# Mutating a minibinder against a Sulfurospirillum thiamine-binding protein

The target is a thiamine-binding protein domain-containing protein from Sulfurospirillum.

Target sequence: MSVLMEFSMFPLEGEGSISADVARIVEMVHKSGYSYKLTPMSTVVETPTMSEALKLVEEAYALLEACGRVYACLKFDIRANREDGMHQKIESVQNKLDCLITI

Starting binder sequence: SRLERYKREQLASAERGLANTERQIAQLREEVKAGKPGAAQVLRAARNLRSALRYEVREAKRSDDKKALKRADRRVMRAFAELLKLERAQ

In silico complex, binder last:
């Protein structure tokens, strides 16, 4: 099973830098060991289960919990027999943007 | 001890991050060979992240002091901030 999640999360209030908060979230995803890619506006992560994807969302919010207001967008594409959906979806988006490099 | 548990968790986390970075570097090297615009800049940033994560692994193995681990984490965070700048410049 494959859960492909595109998400973004950032504070709308608070004293911190938005870039620093996003970098902390990206570090958390990077250290999760899941396959992921960055886009200009989001992080795309592939997990075996929805529970694991939602756990990443909870951890991301925990990093921003001190902020008074947080904005988040989450999108999911879920398939029982997909093992490498990351490359299929990101290549479609990156073709439109032309300059993106997978990381 | 609590410090030992913290170090063990930080070590496991840093090792997962390092492995992930090695995979990304391999992919970026192919993109540079293929002439993909911007790939060389991203590859340099990924190699800097690898260096920061290697340092974090070393500190997690040997440091008795949370301040040393926090310094390693700050170095890793700076590397991620650079990668984010490159993504946003596109």
């Amino acid at each position: 099973m494959s859960v492909l999640m595109e998400f973004s999360m950032f504070p709308l209030e608070g004293e911190g830098s938005i870039s620093a908060d996003v970098a902390r979230i990206v570090e958390m995803v990077h250290k999760s060991g899941y396959s992921y890619k960055l886009t200009p506006m989001s992080t795309v992560v592939e997990t075996p289960t929805m529970s694991e994807a939602l756990k990443l969302v909870e951890e991301a919010y925990a990093l921003l919990e001190a902020c008074g207001r947080v904005y988040a967008c989450l999108k999911f594409d879920i398939r029982a027999n997909r093992e490498d959906g990351m490359h299929q979806k990101i290549e479609s988006v990156q073709n439109k943007l032309d300059c993106l490099i997978t990381i | 001890s609590r410090l030992e548990r913290y170090k063990r968790e930080q070590l496991a986390s840093a090792e997962r991050g390092l492995a992930n970075t090695e995979r990304q570097i391999a992919q970026l090297r192919e993109e540079v060979k293929a002439g993909k615009p911007g790939a060389a800049q991203v590859l340099r940033a990924a190699r800097n992240l690898r260096s920061a994560l290697r340092y974090e692994v070393r500190e997690a193995k040997r440091s008795d002091d949370k301040k040393a681990l926090k310094r390693a984490d700050r170095r890793v965070m700076r590397a991620f901030a650079e990668l984010l700048k490159l993504e946003r410049a596109q």

All structures and binding outcomes here are computed predictions, and none has been checked by experiment.

## The second and third helices

Each mutant is built on and compared with the template, the best design so far, which is initially the starting binder. The first combines L49F and E56I in the binder's second helix. L49 grazes the target's H30, while E56 forms a salt bridge with target K31 and lies near the like charge of target E27. This mutant is a far poorer predicted binder and cannot be placed on the target with confidence. Losing the salt bridge or crowding H30 could each be responsible.

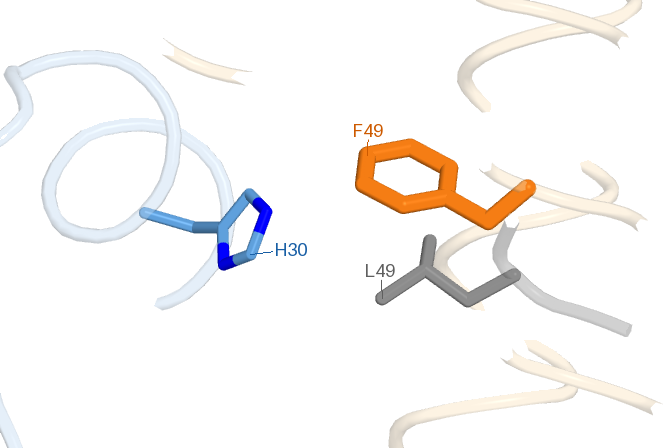
L49F beside the target's H30, with the old side chain in gray, the new one in orange and the target in blue. Only one of the repeated predictions is pictured each time, with dashes for its possible hydrogen bonds; the text follows the consensus of the predictions, so the two can differ.

L83F enlarges a third-helix residue that has no consistent contact with the target. Predicted binding is essentially unchanged, and the template stays. F83 only brushes target Y36, while binder R16 gains contact with target S32 and binder L84 shifts from target V22 to L38. The ring seems too peripheral to matter.

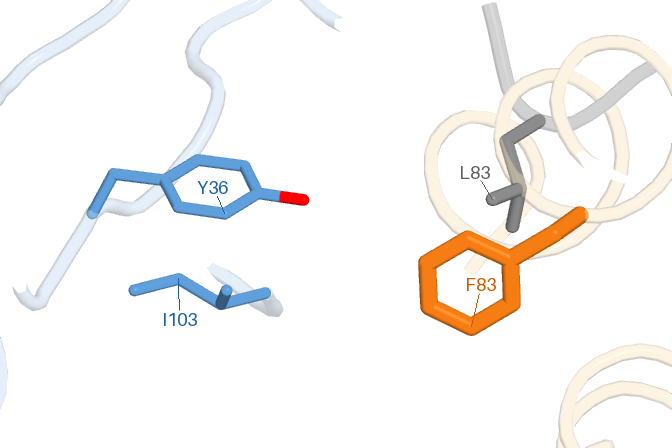
L83F with the target's Y36 and I103.

The next mutant pairs L28M, at a first-helix position clear of the target, with A81E, at a third-helix position that grazes target A23. It is neither a better nor a poorer predicted binder, and is set aside. M28 reaches the target's I103, and E81 skims its S19, A20 and A23, apparently without net benefit.

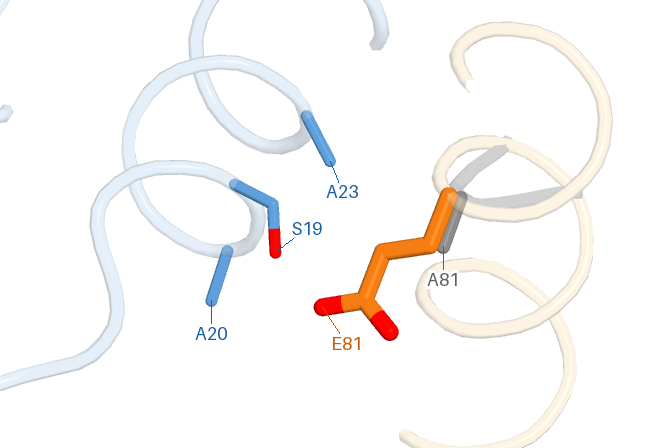
A81E with the target's S19, A20 and A23.

D73E lengthens a third-helix acid that forms a salt bridge with target R24 but also sits near target E27. The result is a better predicted binder, which becomes the template. E73 holds no persistent contact, so both the bridge and the close approach of like charges disappear. Binder R16 and L84 shift as they did with L83F, and binder N20 now rests against target G33 instead of H30. Relief of the repulsion from E27 may outweigh the lost bridge.

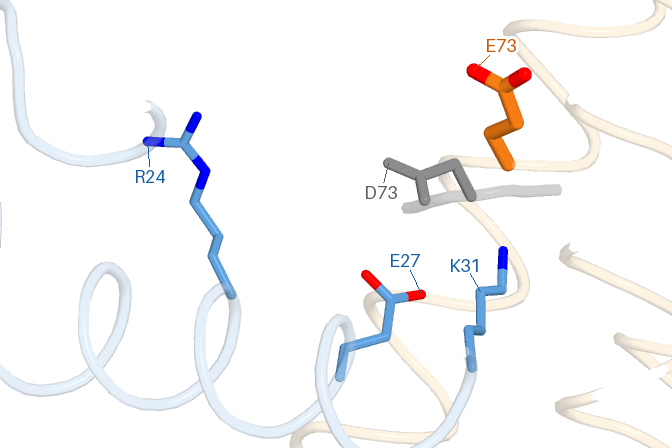
D73E with the target's R24, E27 and K31.

## Around the end of the target helix

G17Q adds a side chain in the binder's first helix, where the glycine backbone hydrogen-bonds to target H30. The mutant is a much poorer predicted binder, with no reliable bound arrangement. Glycine probably allows a close approach to the histidine that leaves no room for glutamine.

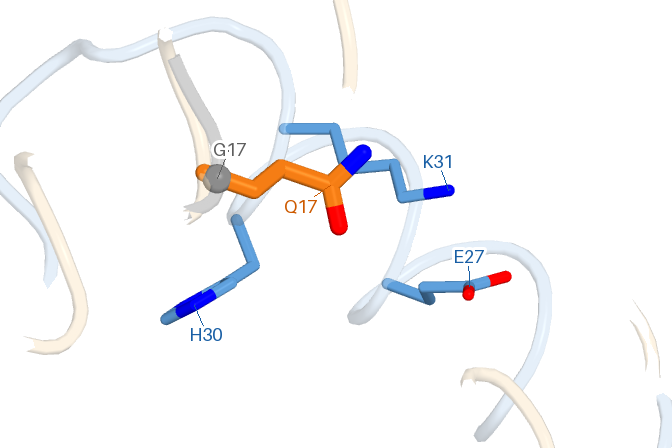
G17Q, overlaid on the template's pose, with the target's E27, H30 and K31.

R16A and V76A shorten side chains in the first and third helices. R16 hydrogen-bonds to the backbone of target K31 and S32 and lies against S32 and G33, whereas V76 only grazes target E27 and K31. Together they give a better predicted binder, and both are carried forward. A16 lightly touches the target from H30 to G33, and A76 still brushes E27. Binder S13 now meets target K31, while binder L84 leaves L38. Smaller side chains may let the binder settle more comfortably against the target helix.

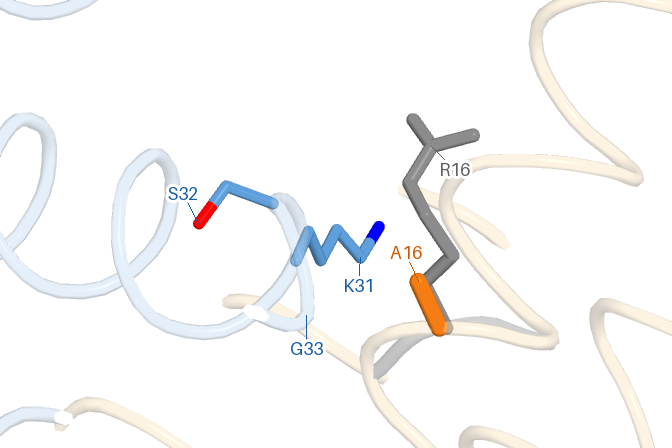
R16A with the target's K31, S32 and G33.

A16R restores the arginine alone, replacing the alanine that skims target H30 through G33. This reversion is a poorer predicted binder, so alanine stays. The arginine recovers its backbone hydrogen bonds and its contacts with target S32 and G33, but binder S13 loses K31. Position 16 therefore contributes to the preceding gain, perhaps because holding a long, flexible side chain here costs more than its hydrogen bonds return.

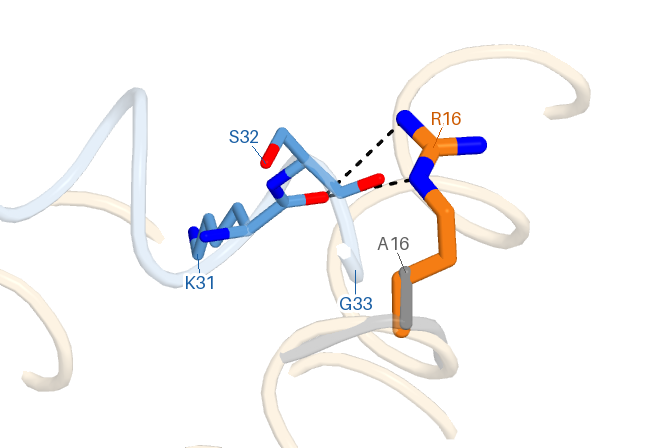
A16R with the target's K31, S32 and G33.

L49H, F80W and L84Q together alter the binder's hydrophobic contacts. In the template, L49 lies against target H30, F80 covers V26, E27 and H30, and L84 rests on A23. A far poorer predicted binder results, and its position on the target is uncertain. Replacing leucines with polar residues while enlarging the ring plausibly disrupts this patch, although no single mutation can be blamed.

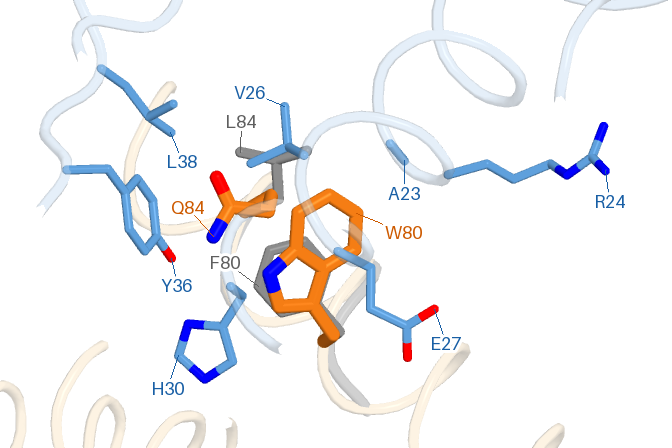
F80W and L84Q, overlaid on the template's pose, with the target's A23, R24, V26, E27, H30, Y36 and L38.

A16S adds a hydroxyl to the alanine bordering target H30 through G33. It makes a poorer predicted binder. Serine touches the same residues just as lightly, so the contacts do not explain the loss. Alanine's advantage over both serine and arginine may lie in being small, nonpolar and especially favorable in a helix.

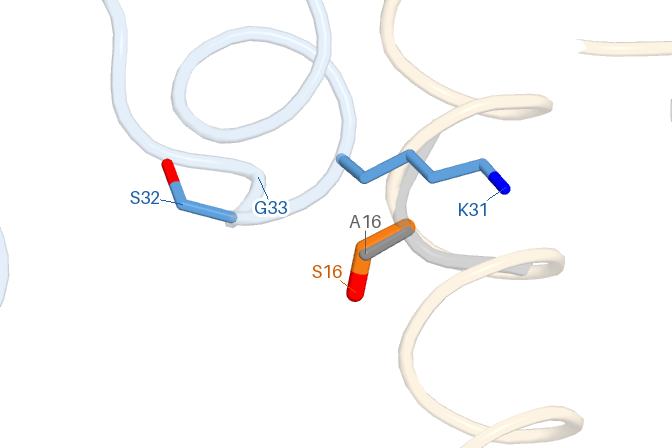
A16S with the target's K31, S32 and G33.

## The face of the third helix

L84V and E87R lie near the binder's C-terminus, where L84 contacts target A23 and E87 grazes L38 on a target strand. The pair yields a poorer predicted binder. V84 contacts L38 instead of A23, and R87 finds no lasting partner. The shorter, branched valine may fit less well, but its effect cannot be separated from the charge reversal.

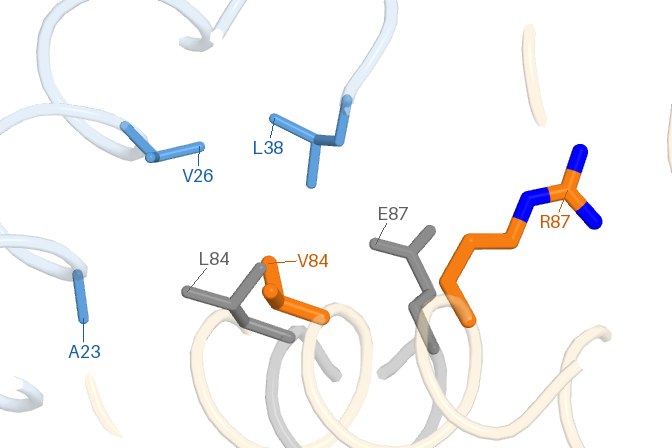
L84V and E87R with the target's A23, V26 and L38.

E73Y replaces a glutamate that, in the current template, just brushes target K31. This is a much poorer predicted binder, for which no dependable complex emerges. The site may suit a flexible acid that can stay near the target's basic R24 and K31 while avoiding E27, which a bulky, neutral ring would not reproduce.

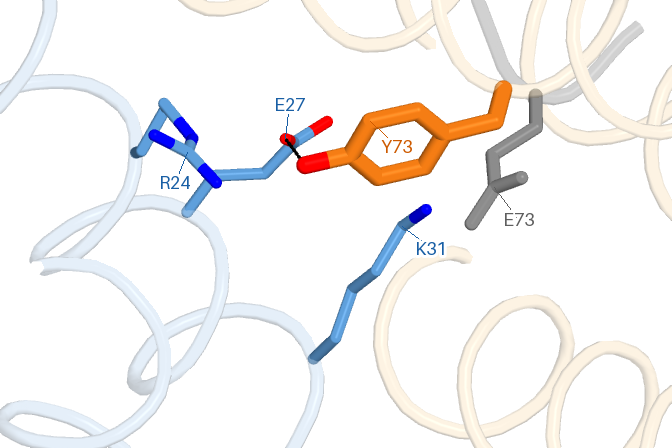
E73Y with the target's R24, E27 and K31.

F80S removes the ring that spans target V26, E27 and H30. The mutant is again a far poorer predicted binder, without a well-defined binding mode. This single mutation shows that position 80 matters in its own right, most likely because serine cannot cover the nonpolar surface that phenylalanine buries.

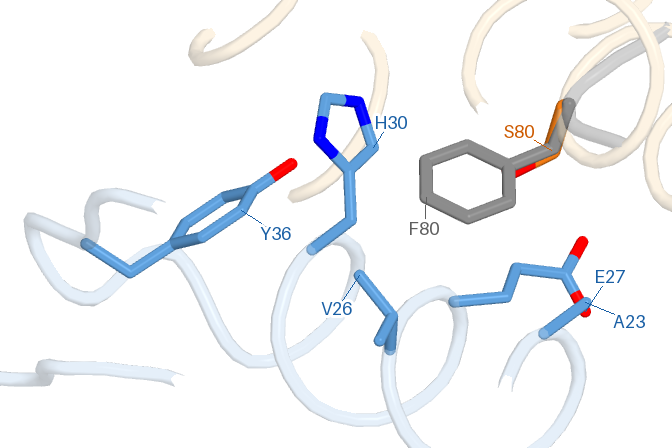
F80S, overlaid on the template's pose, with the target's A23, V26, E27, H30 and Y36.

## The flanks of the interface

A16K and R23E both sit in the first helix. A16 skims target H30 through G33, and R23 hydrogen-bonds to the backbone of G33 in the target's loop. Their combination is a far poorer predicted binder that does not dock convincingly. Lysine brings back a long side chain where arginine was unfavorable, and glutamate cannot donate a hydrogen bond to a backbone carbonyl. Either could contribute.

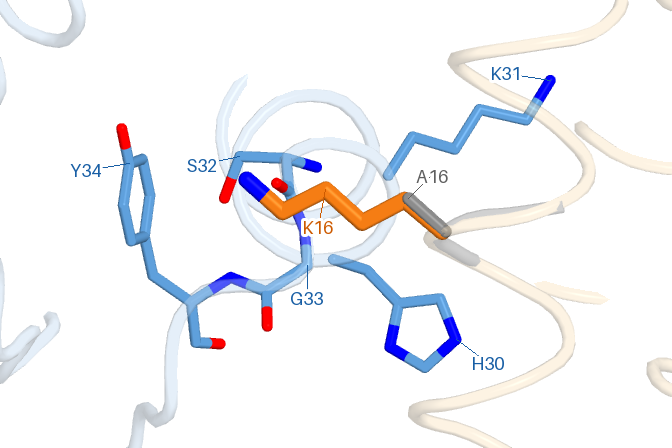
A16K, overlaid on the template's pose, with the target's H30, K31, S32, G33 and Y34.

M77S, A81T and E87D run along the third helix. M77 lies across target A23, R24 and E27, with a backbone hydrogen bond to E27; A81 has no stable contact, and E87 grazes target L38. This mutant is a better predicted binder and takes over as the template. S77 gives up the methionine's packing but hydrogen-bonds to E27, T81 brushes A23, and D87 still grazes L38. A small hydroxyl group may suit the target's charged E27 better than methionine does, though the gain belongs to the mutations as a set.

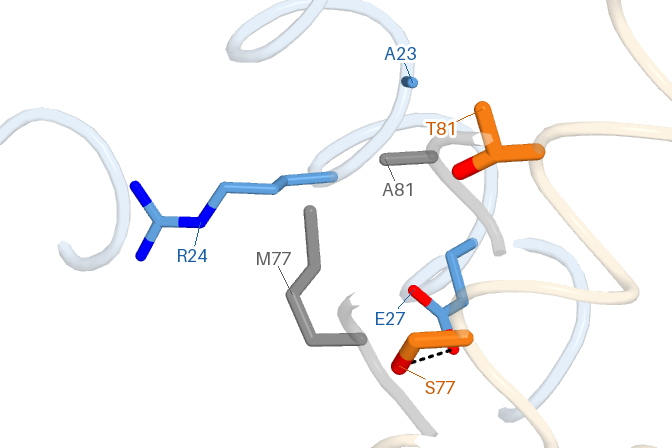
M77S and A81T with the target's A23, R24 and E27.

Q27E and E31S change first-helix residues of the binder that have no regular contact with the target. The mutant is a comparable predicted binder and is not retained. The binder's new E27 forms a salt bridge with target K37 and a hydrogen bond with target H87, while its S31 remains out of contact. Polar pairs at an exposed edge compete with water, which may be why they add so little.

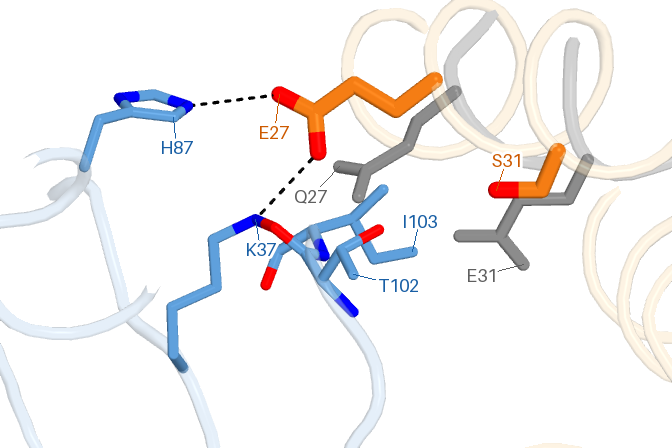
Q27E and E31S with the target's K37, H87, T102 and I103.

## Polar contacts of the first and second helices

E56N removes the charge from the second-helix residue that forms a salt bridge with target K31. The outcome is a much poorer predicted binder with no trustworthy placement. Asparagine is shorter and neutral, so the lost bridge is the likely cause. The same loss could account for the earlier mutant carrying E56I.

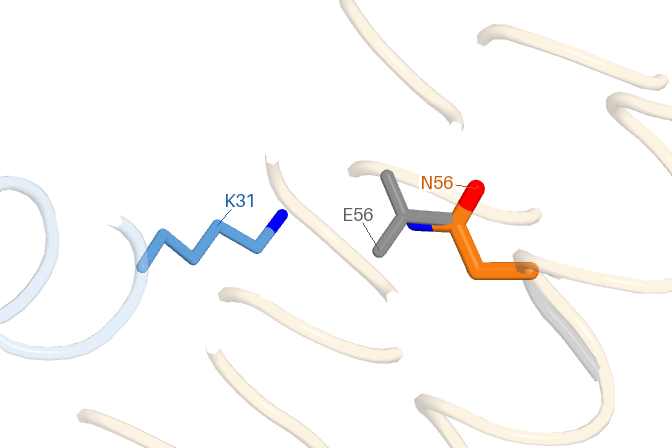
E56N, overlaid on the template's pose, with the target's K31.

N20F replaces a first-helix asparagine that hydrogen-bonds to the backbone of target H30 and Y34 and rests against G33. It too is a far poorer predicted binder, and the model finds no convincing complex. Phenylalanine cannot make those hydrogen bonds and is probably too large to nestle against the loop.

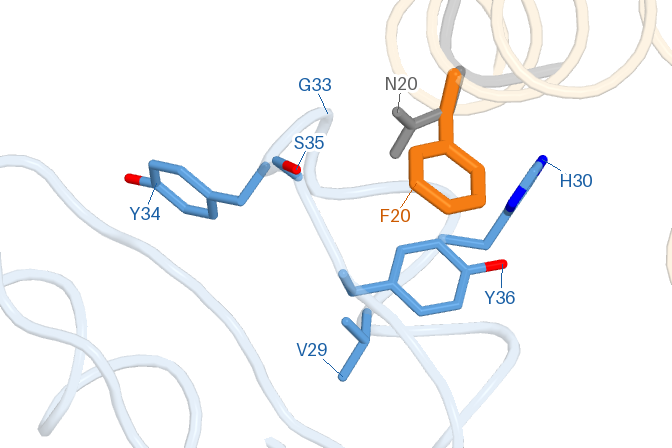
N20F, overlaid on the template's pose, with the target's V29, H30, G33, Y34, S35 and Y36.

T21Q lengthens a first-helix side chain that hydrogen-bonds to target H30. This gives a poorer predicted binder, leaving the template unchanged. Q21 keeps a hydrogen bond to H30 and also lies against it, but binder L49 loses its contact with that histidine. The longer side chain may take space that the leucine uses to better effect.

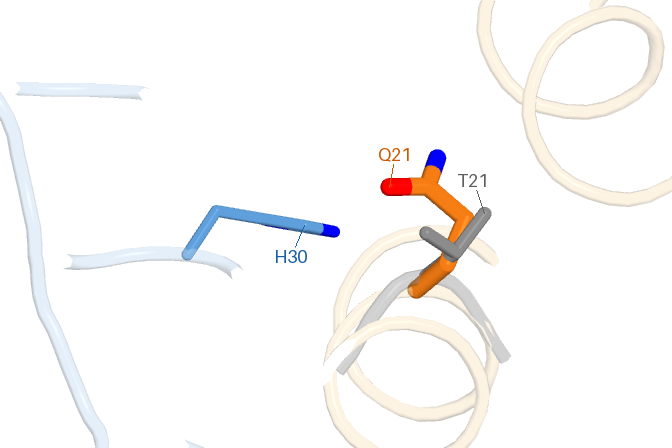
T21Q with the target's H30.

## The resulting design

The best design carries R16A, D73E, V76A, M77S, A81T and E87D. It is a far better predicted binder than the starting design, and its interface is modelled with confidence.

Final binder sequence: SRLERYKREQLASAEAGLANTERQIAQLREEVKAGKPGAAQVLRAARNLRSALRYEVREAKRSDDKKALKRAERRASRAFTELLKLDRAQ

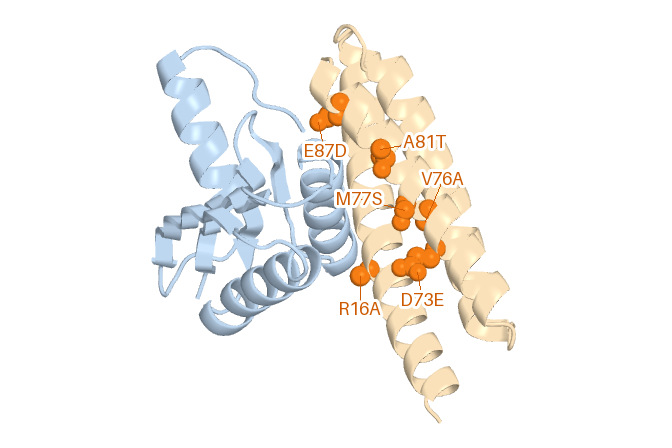
The whole final complex, with the target in pale blue, the binder in pale orange and the side chains that differ from the start as orange spheres.

## What the target asks of a binder

The predictions favor a close fit around the target helix from A23 to K31 and the loop that follows, centered on H30. The binder surrounds this histidine with glycine at 17, a short hydrogen-bonding threonine at 21, leucine at 49 and phenylalanine at 80, whose ring also covers target V26 and E27. Binder N20 supplies a compact amide for the backbone of target H30 and Y34, and binder E56 supplies the acid for target K31. Single mutations support the choices at 17, 20, 21, 56 and 80. The binder's L49, its R23 beside target G33 and its L84 on target A23 were changed only in combination. Its S13 against target K31 and Q24 bonded to target Y36 were never varied.

Around these anchors, the predictions prefer alanine to arginine or serine at binder position 16, and glutamate to aspartate or tyrosine at 73. Small residues at 76 and 77, near target E27, are compatible with better predicted binding, although neither was tested alone.

The changes to avoid are added bulk at 17, 20 or 21, loss of the charge at 56 or the ring at 80, and probably an acid held close to target E27. Extra contacts at the rim, from binder positions 27, 28 and 83, bring no clear predicted benefit.